# Mutations in a minibinder against an AbiTii domain-containing protein

An isoleucine, set on a strand between a tryptophan and a proline, marked the site on the target, an AbiTii domain-containing protein. Aromatic side chains of the starting design, a helical minibinder of 64 residues, gathered around it. All structures and outcomes described here were computed, and remain plausible predictions that no experiment has checked.

Target sequence: MSVSATQLEERTQDSSELLEGIMPSAITFAMMLRHKNMSAWLRTEFDGYQNADAAPPYRRGLPGHIVAKSPQYGWIPAPVKPQQTTDFGRLDLTEGVKDLEQFCVSSKKGNGKRMQLSKEITAVLQKQINLSAELAINVSREEYCKILKIVRGTLYLWAQALIAQGLTGEHNHYTAEQRALVAELDDPHKFWRKATAEADSLPMPEIKTAGFLDRMFGRAS

Starting binder sequence: MTLQEKWYEFFDNFDKSEEIRKIYKERQDNVDFLSLVKEIWDAGLTDEEKMKELIREFVEEFKQ

Structure prediction before any mutation:
């Protein structure tokens, strides 16, 4: 099966294509080009980061809503001040793209994912607000989708750069001359920084909720 | 009164019907819902009449 920069550029813009399907092909493509840094970044993004310190900035410090568990109403907003939201209401997301994308596909517009706060943060907050309730943070679907758009945009920009350097062909193998043309493009850091900065302007498709819910409720007007 | 008691009493200003409790449980992960409830709580800290207005709007919107 052939993999090309043109195909990758097209697939990243295609709303019917999930990153779960695109990324294994992109990893193979990076390996064919001897782009070891790109393939390593793709694998780690796909499978997930071992800890937050290893994650890129676009996965860290994500805003969320601090929530508390009530006996009668379930999870409702915690009675925190704005400064407490700033200090304690941020999370790093280390889950792999497979898991992030599954959440976006399976969740309703406006929903978030509730994540346990650390025991240390929980104890500090409970004391500060004089509330013994269980605490968590809700990180919105939008934040998950932003990460996915950045990853998708990174692949798009990398593909464009490969094309601009003259990489051609539908080869199962690339020649040493072809690899030399694009050797300097083995720089995932360059591309995800640019994708982060340009996230709102890149032609990356919106992530839709799975089709059953779409058919039941139609398109939201 | 403890903050916990005050916080639960705040929710008693909403309709206590099974319907409203069900709406809360169904919406607990929705960030727009969470933001609205938080806004109402924050308003009540300084402006009780604004809080009451927002509660009435909330109850009407979600009971319909």
């Amino acid at each position: 099966m052939s993999v090309s920069a043109t195909q990758l550029e097209e697939r990243t813009q295609d709303s019917s294509e999930l990153l779960e399907g695109i990324m294994p092909s992109a990893i193979t493509f990076a390996m064919m080009l001897r782009h070891k840094n790109m393939s390593a970044w793709l694998r780690t993004e796909f499978d997930g980061y071992q800890n937050a310190d290893a994650a890129p900035p676009y996965r860290r410090g994500l805003p969320g809503h601090i929530v508390a568990k009530s006996p009668q109403y379930g999870w409702i907003p915690a009675p925190v001040k704005p400064q407490q939201t700033t200090d304690f209401g941020r999370l790093d997301l280390t889950e792999g793209v497979k898991d992030l994308e599954q959440f976006c596909v399976s969740s309703k517009k406006g929903n978030g994912k509730r994540m346990q706060l650390s025991k240390e943060i929980t104890a500090v907050l409970q004391k500060q607000i004089n509330l013994s309730a269980e605490l968590a943070i809700n990180v919105s679907r939008e934040e998950y989708c932003k990460i996915l758009k950045i990853v998708r945009g990174t692949l798009y920009l990398w593909a464009q750069a490969l094309i601009a350097q003259g990489l051609t062909g539908e080869h199962n193998h690339y020649t040493a001359e072809q690899r030399a043309l694009v050797a300097e493009l083995d720089d995932p850091h360059k591309f995800w920084r640019k994708a982060t900065a340009e996230a709102d302007s890149l032609p990356m498709p919106e992530i839709k909720t799975a089709g059953f819910l779409d058919r039941m409720f139609g398109r939201a007007s | 009164m403890t903050l916990q008691e005050k916080w639960y009493e705040f929710f008693d200003n909403f309709d206590k019907s099974e319907e409203i409790r069900k709406i809360y449980k169904e919406r607990q992960d929705n960030v727009d819902f969470l933001s609205l409830v938080k806004e109402i709580w924050d308003a009540g800290l300084t402006d009780e009449e604004k809080m009451k207005e927002l509660i009435r709007e909330f109850v009407e919107e979600f009971k319909q």

The isoleucine was I76, and like it, every residue numbered 65 or higher belongs to the target. The binder's first and second helices met the target around Y73 and I76, the following loop ran beside G112, and the third helix lay across H65, V67 and P77. Each mutant was built on the best design so far, called the reference, and compared with it.

## 1. Q4->K and F33->V

Q4, in the first helix, rested against target L131 and hydrogen-bonded to the backbone of S132, while F33, in the third, had no lasting target contact. The mutant scored above the starting design and became the reference, carrying both mutations forward.

K4 kept the contact with L131 but not the hydrogen bond, and V33 did not engage the target. The contacts did not explain the gain.

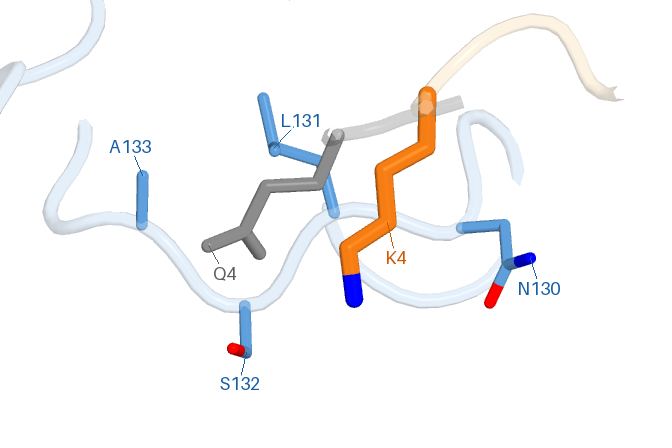
Q4->K beside target L131 and S132, with the old side chain in gray, the new one in orange and target residues in blue. Each close-up shows one of several predicted models, with close polar atoms joined by dashes; the description keeps to bonds found in a majority of the models.

## 2. N30->Y and K38->V

In the reference, loop residue N30 lay against target G110. K38 extended from the third helix over target P77 and V80 and hydrogen-bonded to the V80 backbone. This mutant scored far below the reference.

It could not be placed reliably on the target. Valine lacks the reach and amino group of lysine, and tyrosine may have crowded the loop, so either could have been responsible.

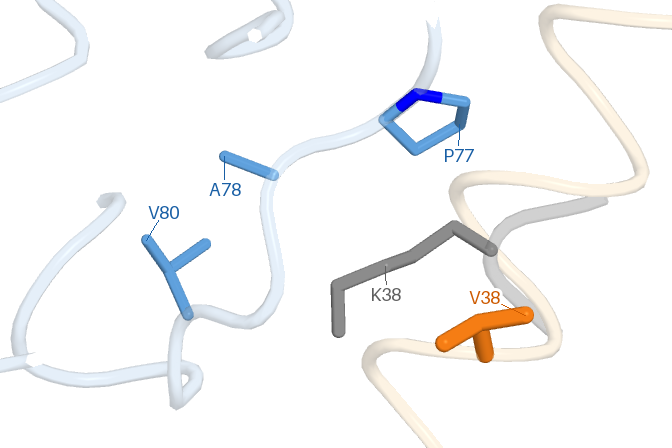
K38->V near target P77, A78 and V80, with the mutant laid onto the reference pose.

## 3. N30->T and S35->T

Threonine replaced both N30, next to target G110, and S35, which hydrogen-bonded from the third helix to target H65. The pair scored far below the reference.

Its position on the target was uncertain. Threonine retains a hydroxyl but branches close to the backbone, which may have disturbed the loop, the helix or both.

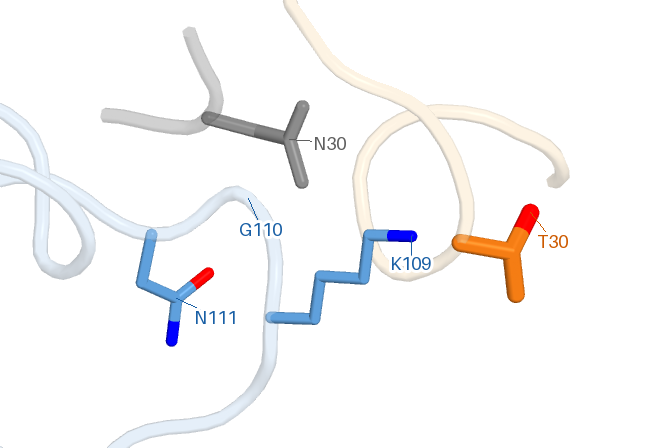
N30->T superimposed on the reference pose, beside target K109, G110 and N111.

## 4. W7->F and V31->N

W7, in the first helix, sat among target A68, I76, P79 and L131 and hydrogen-bonded to the P77 backbone. V31 began the third helix, touching target H65, G110 and S140 and pairing its backbone with that of G110. The mutant scored far below the reference.

No dependable complex emerged. Phenylalanine is smaller than tryptophan and has no ring NH to donate a hydrogen bond, a plausible cost that could not be separated from the effect of N31.

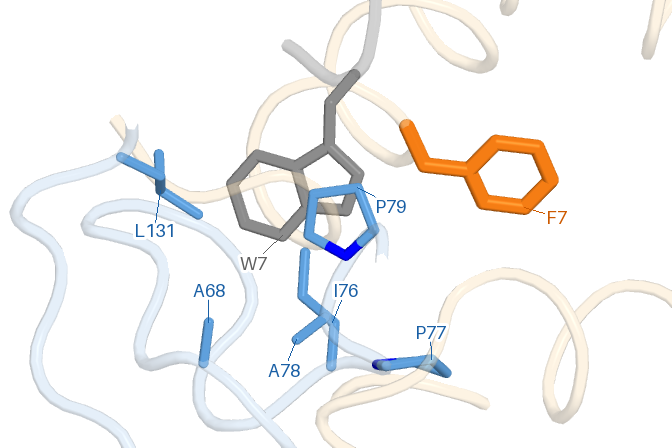
W7->F among target A68, I76, P77, P79 and L131, overlaid on the reference pose.

## 5. F11->D and K38->R

F11, in the first helix, leaned on target Y73 and I76, and K38 spanned target P77 and V80. With both replaced, the design scored far below the reference.

The model found no convincing placement for it. Aspartate would put a charge against a largely nonpolar patch, probably at a cost in desolvation, although the broader tip of arginine may also have fitted poorly.

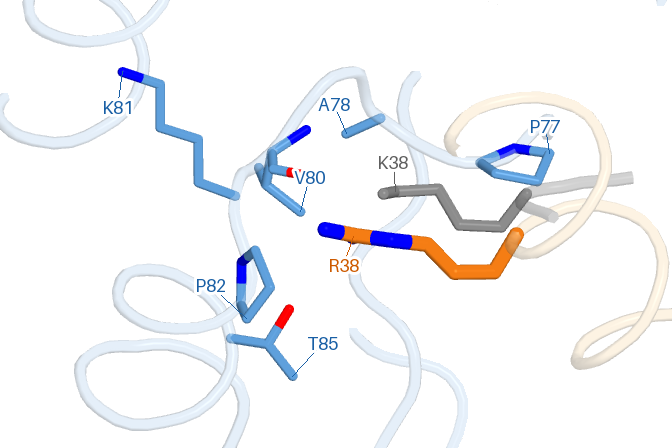
K38->R near target P77, V80 and K81, shown on the reference pose.

## 6. L3->F and D15->F

Toward opposite ends of the first helix, L3 touched target P79 and D15 touched target Y73. This mutant scored far above the reference and replaced it, so both phenylalanines were carried forward.

F3 reached target I129 as well as P79, and F15 covered both Y73 and I76. Elsewhere, F11 gained target P77 and N30 formed hydrogen bonds to target N111 and the K109 backbone, while L34 left H65. Burial of more nonpolar surface was the likely benefit, though neither ring could be credited alone.

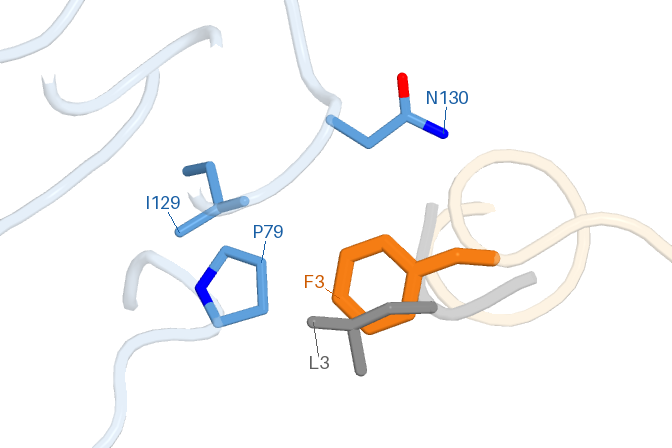
L3->F with target P79, I129 and N130.

## 7. Y24->L and S35->H

Y24, in the second helix, lay against target I76 and hydrogen-bonded to the W75 backbone, while S35 bonded to target H65. The result scored far below the new reference.

H35 still bonded to H65 and also pressed against it, but L24 had no stable target contact, and the salt bridge from binder D32 to target K109 disappeared. Losing the tyrosine's ring and hydroxyl probably mattered, although the larger histidine may have contributed, since V31 no longer touched H65.

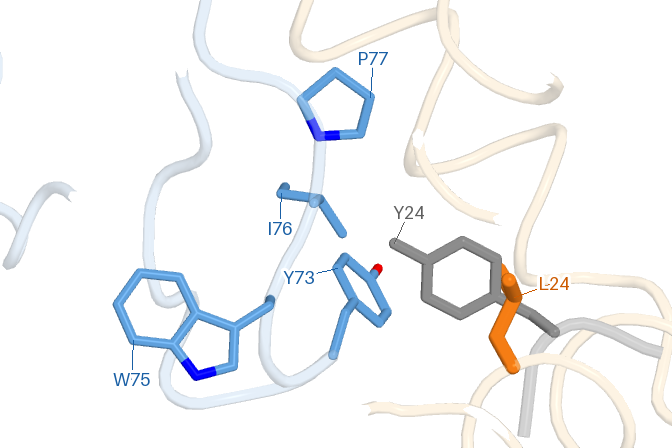
Y24->L with target Y73, W75, I76 and P77.

## 8. D29->T and W41->P

The backbone of loop residue D29 hydrogen-bonded to target G112 and N138, and W41, in the third helix, rested on target P79. The mutant scored far below the reference.

Its arrangement on the target was unresolved. Proline removes both the indole and a backbone NH, so it may have distorted the helix, while branched threonine may have strained the loop.

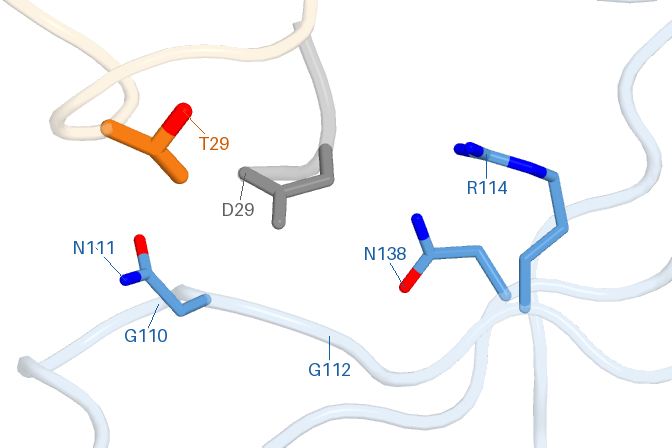
D29->T laid onto the reference pose, near target G112, R114 and N138.

## 9. K4->M and L34->F

K4 touched target L131, and L34 projected from the third helix toward target V67, P77 and N138. This combination scored far below the reference.

M4 stayed on L131. F34 kept V67 and P77 and reached W75 and I76, but left N138, which also lost its bond to the D29 backbone. Binder F3 and Y8 parted from target I129 and P71, respectively, suggesting that the larger ring had shifted the whole binder.

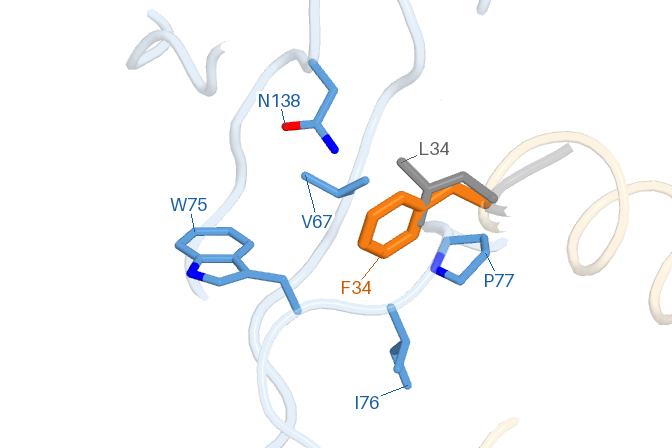
L34->F among target V67, W75, I76, P77 and N138.

## 10. F11->R and L34->Y

F11 covered target Y73, I76 and P77, while L34 met P77 along with V67 and N138. Their replacement gave a mutant that scored far below the reference.

R11 retained Y73 and I76 but lost P77, and Y34 added target H65 to the leucine's partners. In the first helix, F3, W7 and Y8 lost target I129, A68 and P71, respectively, although Y8 picked up L131. Charge at position 11 or bulk at 34 could have unsettled the fit.

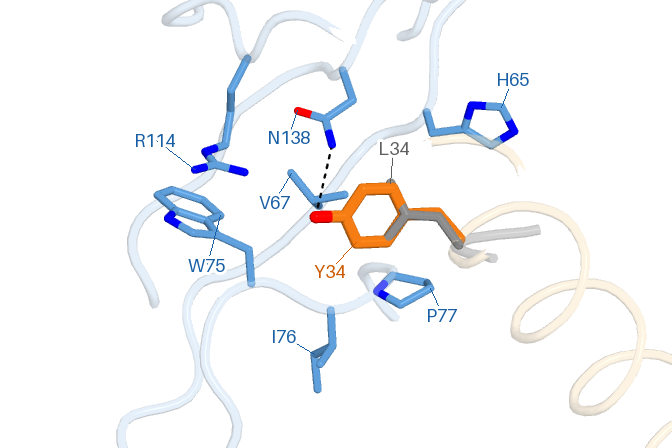
L34->Y with target H65, V67, P77 and N138.

## 11. D12->G and L34->R

D12 hydrogen-bonded from the first helix to target Y73, and L34 occupied the space beside target V67 and P77. The mutant scored far below the reference.

No trustworthy pose was obtained. Glycine gives up the side-chain bond and tends to loosen helices, and arginine would bring a long, charged group into mostly nonpolar surroundings. Either could have accounted for the drop.

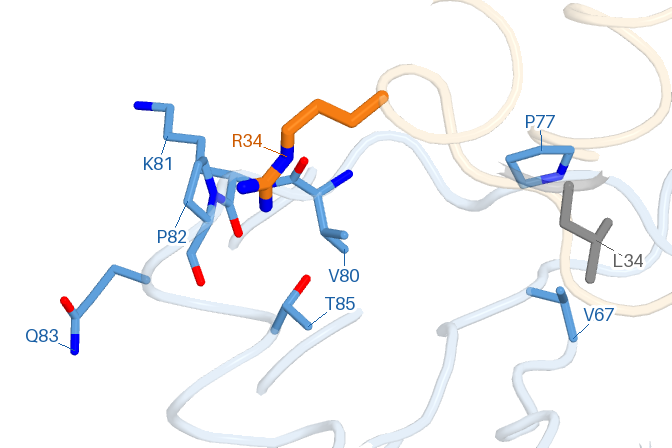
L34->R overlaid on the reference pose, near target V67, P77 and V80.

## 12. D12->N and L34->F

D12, the hydrogen-bond partner of target Y73, became its amide, and L34, against target V67, P77 and N138, again became phenylalanine. This pair scored far below the reference.

N12 preserved the bond, whereas F34 touched only V67 and P77. New contacts appeared elsewhere, but F3, K4 and W7 lost their packing against target I129, L131 and A68, respectively. Together with mutant 9, this suggested that a ring fitted position 34 poorly, though it was never tested alone.

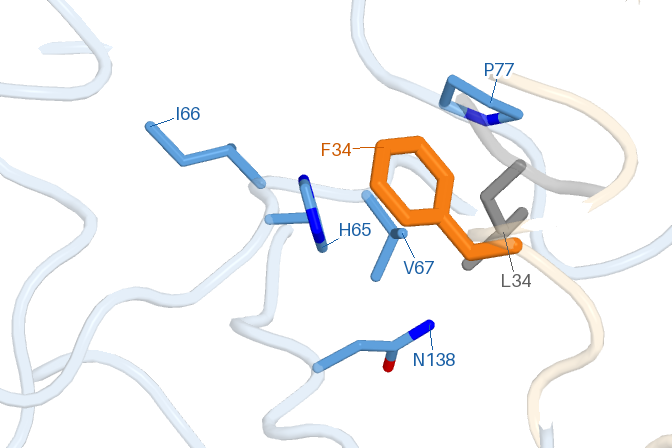
L34->F with target H65, V67, P77 and N138.

## 13. Q28->E and D29->F

In the binder's loop, Q28 only grazed target Y73, G74 and W75, while D29 bonded through its backbone to target G112 and N138. The mutant scored far below the reference.

E28 remained at the margin of the interface. F29 kept the G112 bond and lay against target R114, but the N138 bond was gone, as were the links from N30 and D32 to target K109. The new packing apparently did not make up for a disturbed polar network.

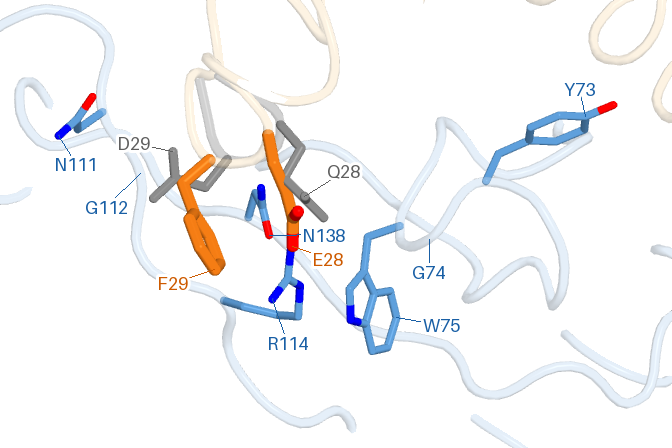
Q28->E and D29->F near target W75, G112, R114 and N138.

## 14. V31->S and E39->K

V31 touched target H65, G110 and S140, whereas E39, further along the third helix, had no persistent target contact. The mutant scored about level with the reference, and neither mutation was carried forward.

S31 preserved the backbone bond to G110 and the contact with S140, and added a hydrogen bond to target N138. That bond may have offset the lost valine packing, amid mixed gains and losses elsewhere.

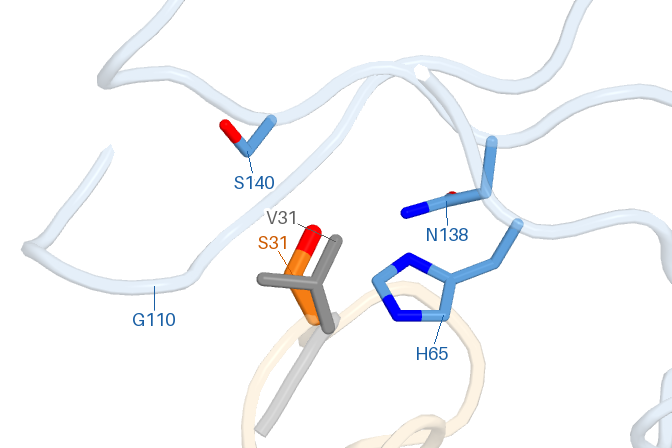
V31->S with target H65, G110, N138 and S140.

## 15. F15->S and D29->S

Serine replaced F15, which covered target Y73 and I76, and D29, whose backbone bonded to target G112 and N138. The design scored far below the reference.

It had no well-defined position on the target. Serine could hardly have covered the surface buried by the ring, and the change at 29 may also have altered the loop's shape.

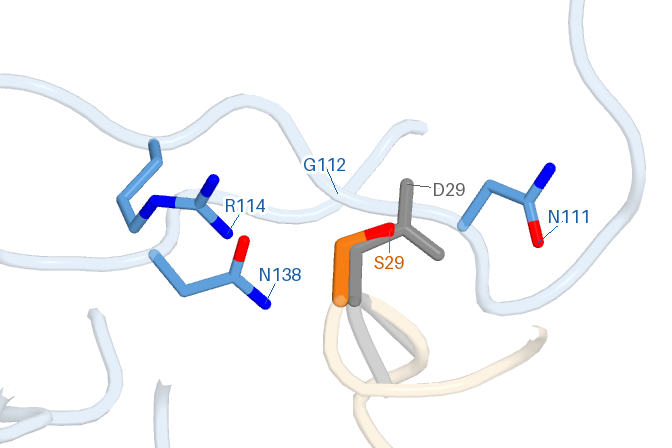
D29->S on the reference pose, beside target N111, G112, R114 and N138.

## 16. F11->H and Q28->R

F11 lay across target Y73, I76 and P77, and Q28 brushed the target from Y73 to W75. This mutant scored below the reference.

H11 held Y73 and I76 but not P77, and R28 made no consistent contact. The bond from N30 to target N111 and the salt bridge from D32 to K109 were also lost. The decline was smaller than with aspartate or arginine at 11, perhaps because histidine kept a flat ring, although the accompanying mutations differed.

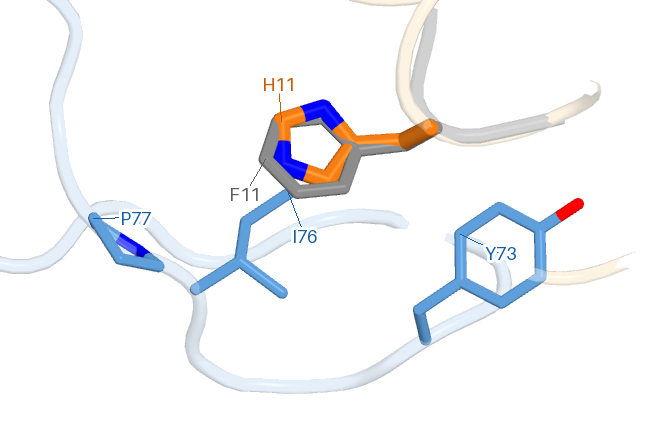
F11->H against target Y73, I76 and P77.

## 17. Y8->H and Q28->D

Y8, in the first helix, rested on target P71, while Q28 made only glancing contact around target G74. Together, the mutations scored far below the reference.

Neither new residue engaged the target steadily, and D29 and N30 lost their bonds to target N138 and K109, although D32 gained a backbone bond to G110. Uncovering the proline and rearranging the loop were both plausible causes.

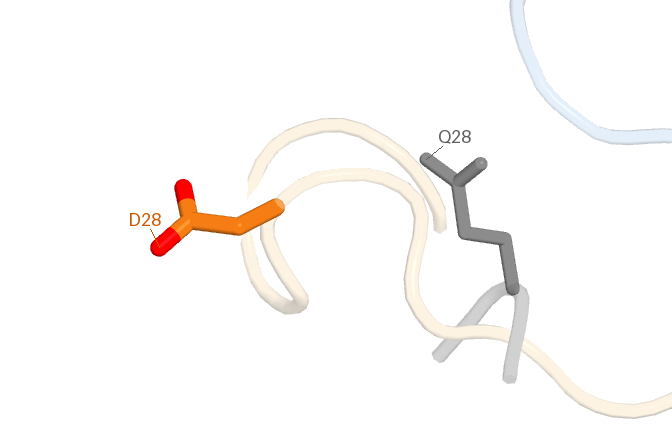
Q28->D with the reference binder laid onto the mutant's pose and no target residue near enough to draw.

## 18. F15->L and N30->H

F15 contacted target Y73 and I76. N30 lay against target G110 and hydrogen-bonded to N111 and the K109 backbone. The mutant scored far below the reference.

L15 reached only Y73. H30 kept the contacts with K109 and G110 but lost N111, and the salt bridge from D32 to K109 broke. Reduced cover of I76, a poorer polar fit in the loop, or both probably lay behind the result.

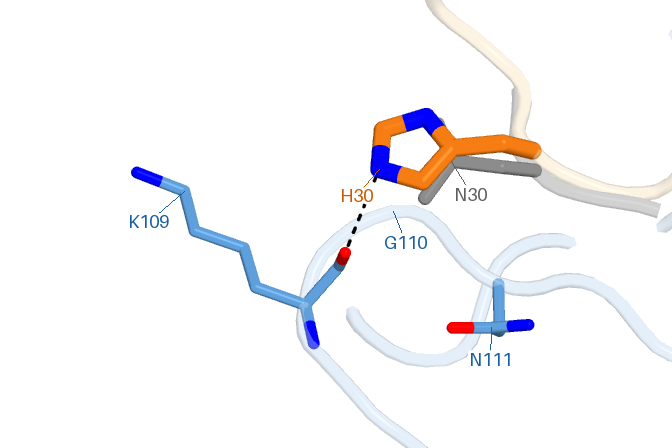
N30->H with target K109, G110 and N111.

## The best design and the preferences of the site

Mutant 6 was the best design overall, differing from the start by L3->F, Q4->K, D15->F and F33->V. It scored far above the starting design, and its interface was predicted with confidence.

Final binder sequence: MTFKEKWYEFFDNFFKSEEIRKIYKERQDNVDVLSLVKEIWDAGLTDEEKMKELIREFVEEFKQ

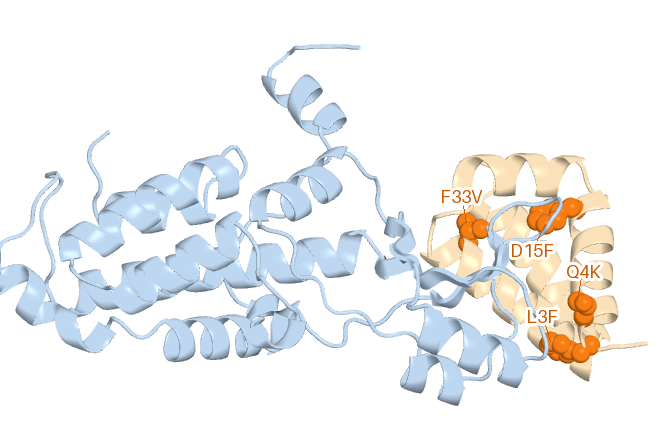
The final complex, with the target in pale blue, the binder in pale orange and side chains that differ from the start as orange spheres.

Because mutations came in pairs, the preferences at single positions remain inferences. The predictions favored aromatic cover of the target from P71 to P79, supplied by binder F3, W7, Y8, F11, F15, Y24 and W41, with W7 and Y24 also bonding to the target backbone. On the third helix, they favored leucine at 34 against target V67 and P77, a small serine at 35 beside H65, and lysine at 38 reaching V80. Beside target K109 to G112 they favored polar residues, with D29 bonding through its backbone, N30 supplying hydrogen bonds and D32 forming a salt bridge. Position 31 appeared to accept valine or serine, and positions 4, 33 and 39 tolerated change.

The predictions disfavored designs with a ring or a charge at 34, a charge at 11, smaller replacements for the interface aromatics, substitutions in the loop from 28 to 30, or glycine or proline at the helical positions tested. Additional contacts at one residue did not ensure a better design, and the favored binder extended its nonpolar cover of the target while keeping the loop's hydrogen bonds in place.